The binder covered a largely nonpolar helix on an SRPBCC family protein, together with the neighboring loops and a strand rich in arginine. It was a minibinder of 69 residues, and all three of its helices met this surface.

Target sequence: MPVTVTTRIAAAPEAVWDLVADITRMGQWSPETTRCRWLTEPPGPRVGARFTGANAHRGRRWRTVCTVVAADRGREFSFDVVGAGFLAVARWTYTFRPVDGGCEVTETYTDRRGPALKLFGIAALGITDRDAHNRRTMTETLARLRAAAQA

Starting binder sequence: DKARFHAQVRRVYKSLPPEVGDRILDDALAIAKAVRAFLKRQGPSPIILEQLEGFEEIIDIFERVKAAR

Backbone model:
């Protein structure tokens, strides 16, 4: 079951989309991702483009490779996450809807892990309630994004 | 907290039918070992060495649960 968080941001949908789609800034919003860079040339948010992320949580660090699956400026940005070069982890989706005075941004996490990889997550990070964990980190991400967009 | 994570893994394992739990545990151990091998191929760096230490802890947790079955 996907986990979904929504917030309102007093900025144009395209402006917020540009912040989200600039993955080199992801460390400014994500509590777990510290640094991202594009792997695909030319760099930039387009379907099929790949980027790498450095992540940290509870004293553990790891890398992911992500593939952009939607890049519809002002409407949607989405990517698939692979861990350790081969482990399907998640799909992240951001949707943007114009509202009076700004933009409603919805962040969606879709879990792609199998049972063995879920057991791995307990051993590695102690996460037994994945949905509660994700809802907390996603709420923080949108709050940081809103602060940046409205500054 | 390795001890708490070990207890949580053991609890999940014990909650499953034996053949299902054994397969999931064996698969999780195989995945952990495959990731360790992948990390060793990346060459040394502070983040890689820290990840390798973490994976040794994870593998130990799974092997301890496996040994107790």
């Amino acid at each position: 079951m996907p986990v979904t968080v929504t917030t309102r941001i007093a900025a144009a949908p395209e402006a917020v989309w540009d912040l989200v789609a600039d993955i080199t800034r992801m460390g400014q919003w994500s509590p777990e991702t510290t640094r991202c860079r594009w792997l695909t040339e030319p760099p930039g948010p387009r379907v099929g483009a790949r980027f790498t992320g450095a992540n940290a949580h509870r004293g553990r660090r790891w890398r992911t490779v992500c593939t952009v699956v939607a890049a519809d400026r002002g409407r949607e940005f989405s990517f698939d996450v692979v861990g350790a070069g081969f482990l399907a982890v998640a799909r992240w989706t951001y949707t943007f809807r114009p509202v009076d005075g700004g933009c409603e941004v919805t962040e969606t996490y879709t879990d792609r892990r199998g049972p063995a990889l879920k057991l791995f997550g307990i051993a590695a990070l102690g996460i037994t309630d994945r949905d509660a964990h994700n809802r907390r980190t996603m709420t923080e991400t949108l709050a940081r994004l809103r602060a940046a967009a409205q500054a | 907290d390795k001890a708490r994570f070990h207890a949580q893994v053991r609890r999940v394992y014990k909650s499953l039918p034996p053949e299902v739990g054994d397969r999931i545990l064996d698969d999780a151990l195989a995945i952990a070992k495959a990731v360790r091998a992948f990390l060793k191929r990346q060459g040394p760096s502070p983040i890689i060495l820290e990840q390798l230490e973490g994976f040794e802890e994870i593998i130990d947790i799974f092997e301890r649960v496996k040994a107790a079955r």

All structures and binding outcomes described here were computed, and none was measured. Each step made replacements in the binder and was compared with the working design, the best variant up to that point.

## Step 1: Positions 51 and 57

With Q to F at position 51 and E to F at position 57, predicted affinity fell. Q51 had rested against target R61 and W62, and E57 had formed a salt bridge with target R60. The variant could not be placed reliably and was set aside. Phenyl rings may have suited this charged strand poorly.

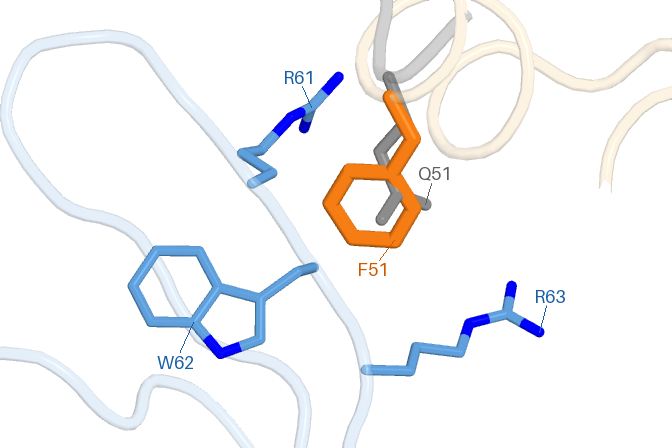
Q to F at position 51, overlaid on the earlier pose near target R61, W62 and R63, with the old side chain gray, the new one orange and target residues blue. In every panel, a dashed line is a polar contact in that particular model; the text counts only contacts that most of the models share.

## Step 2: Positions 5, 34 and 47

Together, F to R at position 5, A to L at position 34 and I to E at position 47 were expected to enhance affinity. F5 had lain across target residues A123 to G126. R5 hydrogen-bonded to the backbone of target A123, despite the like charge of target R60 nearby, and binder R4 gained a hydrogen bond to the backbone of target G126. Carbonyls exposed at a helix end often suit such donors. Neither L34 nor E47 kept a consistent contact, but the individual effects were not separated. All three were carried forward.

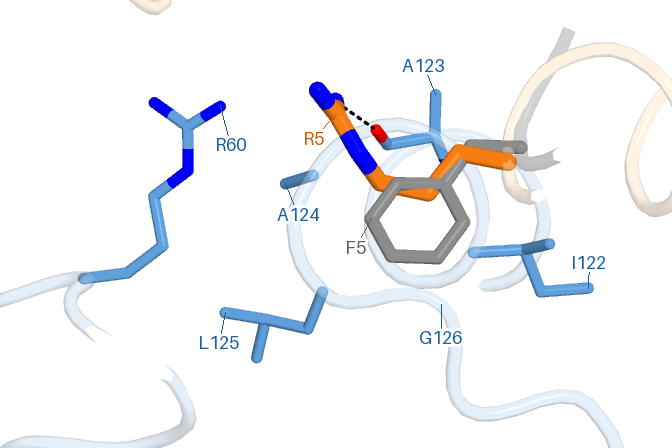
F to R at position 5, with target R60 and I122 to G126.

## Step 3: Position 34

L to A at position 34 left predicted affinity about the same. Alanine grazed target F86, where leucine had found no lasting partner, and binder I31 gained contact with target A116, L117 and F120. These contacts brought no clear advantage, so L34 stayed.

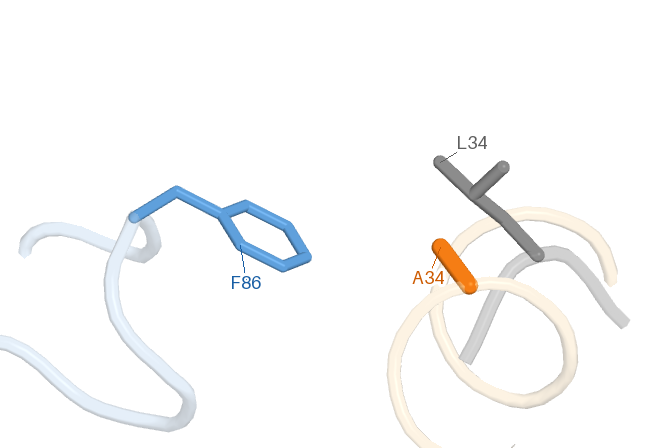
L to A at position 34, beside target F86.

## Step 4: Position 57

Predicted affinity rose with E to D at position 57. The shorter acid gave up the salt bridge and only brushed target R60, while binder I31 settled against target A116, L117 and F120. The same I31 contacts had brought no benefit in step 3, so the cause remained unclear. D57 entered the working design.

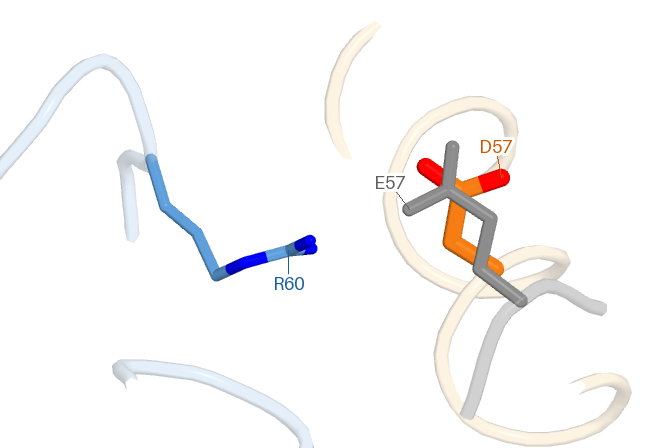
E to D at position 57, beside target R60.

## Step 5: Positions 38 and 62

F to Y at positions 38 and 62 was expected to hurt greatly. Position 38 still met target A84. F62 had pressed against target L119, F120 and A123, and Y62 now hydrogen-bonded to the backbone of the first two, while binder I31 lost target A116 and L117. Burying a hydroxyl in this nonpolar patch may have cost more than the bonds repaid. Both phenylalanines were retained.

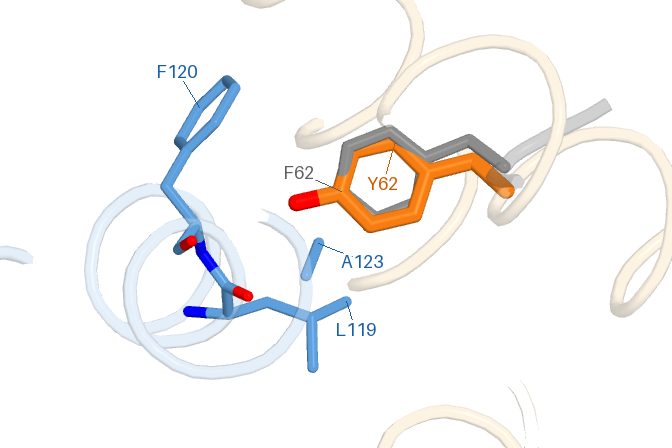
F to Y at position 62, with target L119, F120 and A123.

## Step 6: Position 38

F to H at position 38 made little difference to predicted affinity and was not adopted. Histidine lay against target A84 as phenylalanine had. This tolerance of a polar ring suggested that position 62 had been the larger problem in step 5.

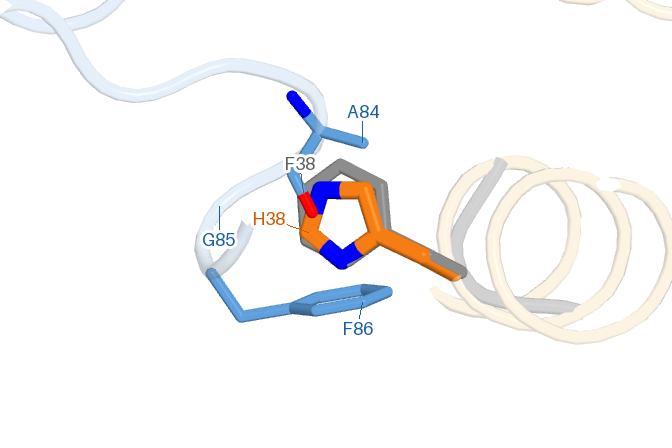
F to H at position 38, with target A84, G85 and F86.

## Step 7: Positions 5, 8 and 54

A variant with R to L at position 5, Q to F at position 8 and G to E at position 54 was expected to be a much weaker binder. In the working design, R5 had hydrogen-bonded to target A123, Q8 had touched target G126 and T128, and the backbone of G54 had bonded to target R60. The new binding geometry was uncertain, leaving lost polar groups and crowding as possible causes. None of the replacements was kept.

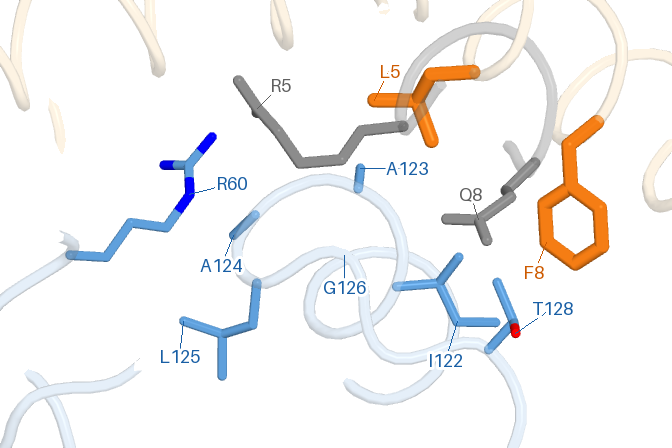
R to L at position 5 and Q to F at position 8, with target R60, I122 to G126 and T128.

## Step 8: Positions 5, 8 and 28

After R to Y at position 5, Q to T at position 8 and A to Y at position 28, predicted affinity fell sharply. No dependable complex emerged, and the variant was dropped. A28 had sat against target A116 and L119, where a large ring might not fit, although the other replacements could also have contributed.

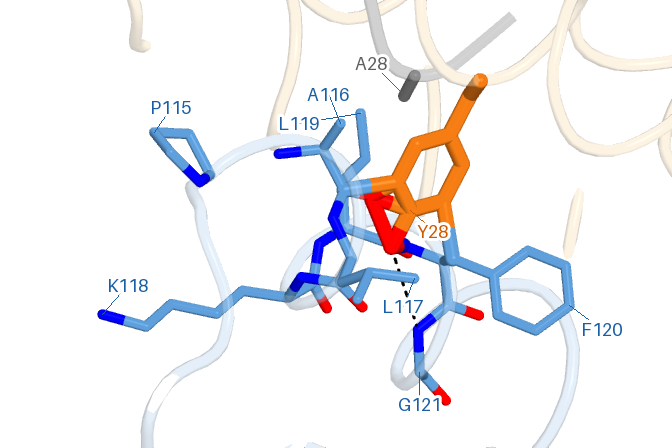
A to Y at position 28, with target P115 to G121.

## Step 9: Positions 9, 28 and 47

V to W at position 9, A to M at position 28 and E to W at position 47 were expected to reduce affinity greatly. V9 had contacted target L119, I122 and A123, and E47 by now had a salt bridge with target R63. Added bulk or the lost charge could have been responsible, but the model gave no trustworthy arrangement to inspect. The working design stood.

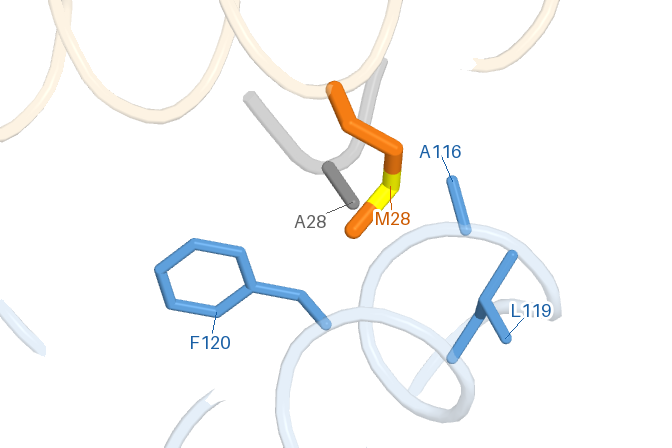
A to M at position 28, with target A116, L119 and F120.

## Step 10: Position 5

On its own, R to M at position 5 was expected to hurt. Methionine spread over target A123 to G126, as phenylalanine once had, but lacked the hydrogen bond to A123. Binder R4 also lost its bond to target G126, and binder I31 lost target L117 and F120. Hydrogen bonding seemed worth more here than broader packing, and R5 remained.

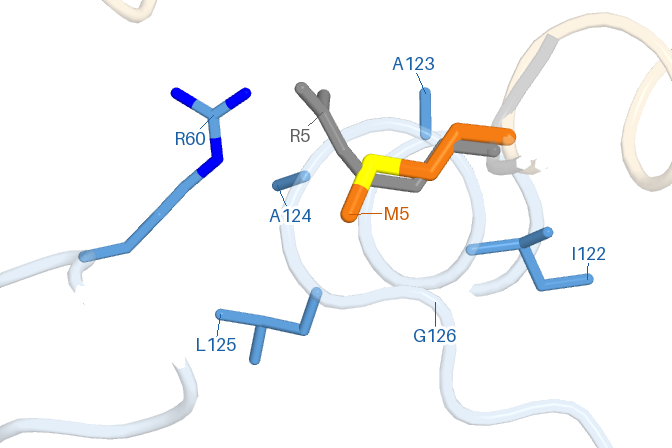
R to M at position 5, with target R60 and I122 to G126.

## Step 11: Positions 8 and 28

Pairing Q to F at position 8 with A to V at position 28 made predicted affinity fall steeply. The variant had no well-defined placement and was discarded. Even valine may have crowded target A116 and L119, or phenylalanine may have fitted poorly beside target G126 and T128.

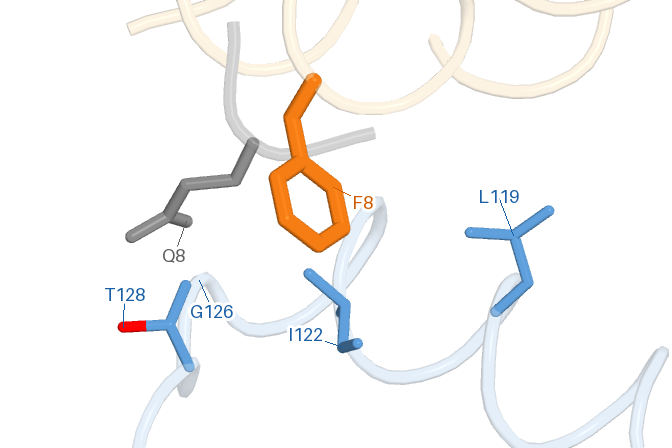
Q to F at position 8, with target L119, I122, G126 and T128.

## Step 12: Positions 28, 32 and 50

A to R at position 28, A to Q at position 32 and E to R at position 50 were expected to give a far weaker binder. The alanines had faced the target helix, with A32 against target F120, while E50 had skimmed target R61. Crowding and charge repulsion were both plausible, though the new contacts could not be established. Nothing was carried forward.

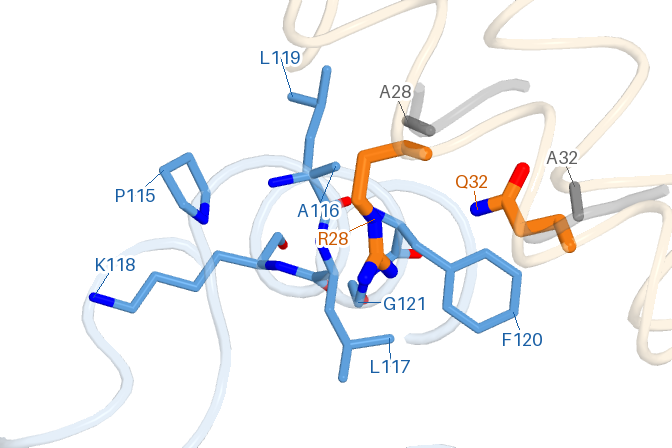
A to R at position 28 and A to Q at position 32, overlaid on the earlier pose near target P115 to G121.

## Step 13: Positions 5 and 28

R to T at position 5 with A to I at position 28 was expected to reduce affinity severely. The modelled complex was unreliable, but threonine was perhaps too short to reach the backbone of target A123, and isoleucine too bulky beside target A116. Both were rejected.

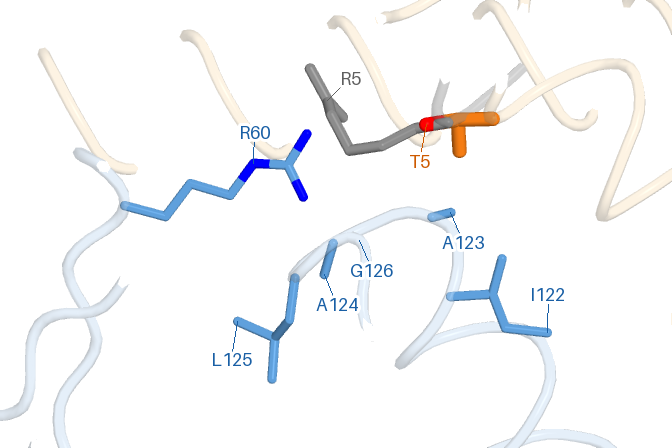
R to T at position 5, with target R60 and I122 to G126.

## Step 14: Position 34

L to A at position 34, now alongside binder D57, was expected to help and was kept. Leucine had come to rest on target F86, which alanine touched only lightly, and binder G54 lost its backbone bond to target R60. These changes did not explain the gain. Since the replacement had been neutral in step 3, its value may have depended on context.

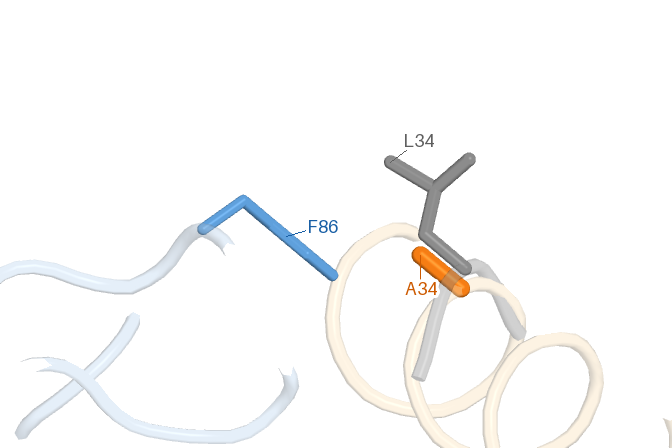
L to A at position 34, beside target F86.

## Step 15: Position 61

With I to Y at position 61, predicted affinity fell. Isoleucine had just reached target A123, whereas tyrosine made no persistent contact, and binder F62 lost target L119. The ring may have disturbed its neighbor's packing, and I61 was retained.

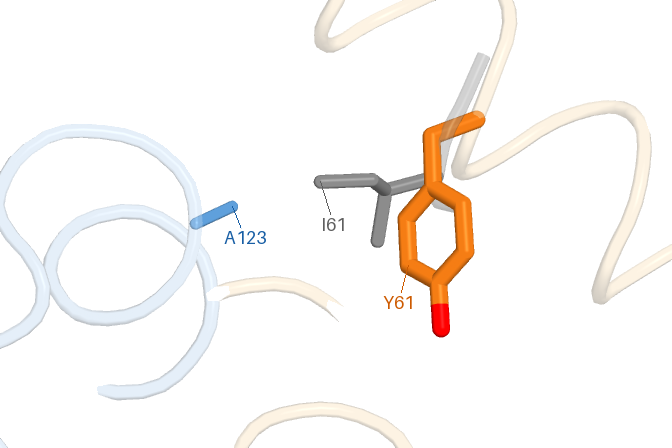
I to Y at position 61, near target A123.

## Step 16: Positions 9 and 55

The variant with V to L at position 9 and F to T at position 55 was expected to be a stronger binder. L9 kept target L119 and I122 but not A123, and T55 gave up target F120 for a glancing contact with target R60. Binder V35 now reached target F120, and binder R5 reached target L125. Binder V12 shifted from target L119 to I122, and binder A28 also lost L119. The helices may have settled into a better fit, but neither replacement could be credited alone. Both were kept.

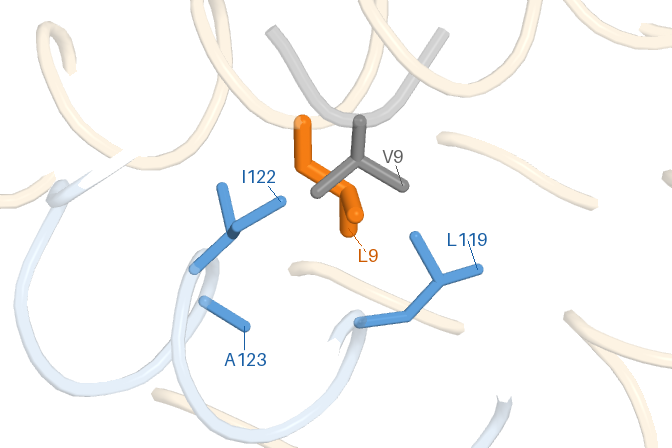
V to L at position 9, with target L119, I122 and A123.

## What the predictions favored

The best design came from step 16: DKARRHAQLRRVYKSLPPEVGDRILDDALAIAKAVRAFLKRQGPSPEILEQLEGTEDIIDIFERVKAAR

It differed from the start by R5, L9, E47, T55 and D57. Its interface was modelled with confidence, and it was expected to be a much stronger binder than the starting design.

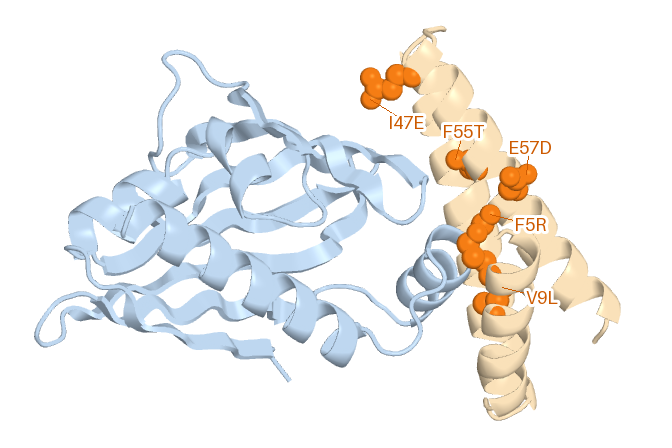
The final complex, with the target pale blue, the binder pale orange and side chains that differ from the start as orange spheres.

The predictions favored a nonpolar face against the target helix, built from binder L9, V12, I24, I31, V35, I58 and F62, with alanine at positions 28 and 32. At the end of that helix they favored hydrogen-bond donors, with binder R5 engaging the backbone of target A123, and binder R4 and Q8 that of target G126. Along the charged strand, binder E47 and E50 paired with target R63 and R61, while position 57 did better with the shorter acid. Position 38 accepted phenylalanine or histidine, and alanine sufficed at position 34.

The predictions argued against nonpolar side chains at position 5, tyrosine at position 61 and probably 62, and paired phenylalanines at positions 51 and 57. Every variant that enlarged position 28 fared far worse, although each carried other replacements too, so a small side chain there was the safer choice.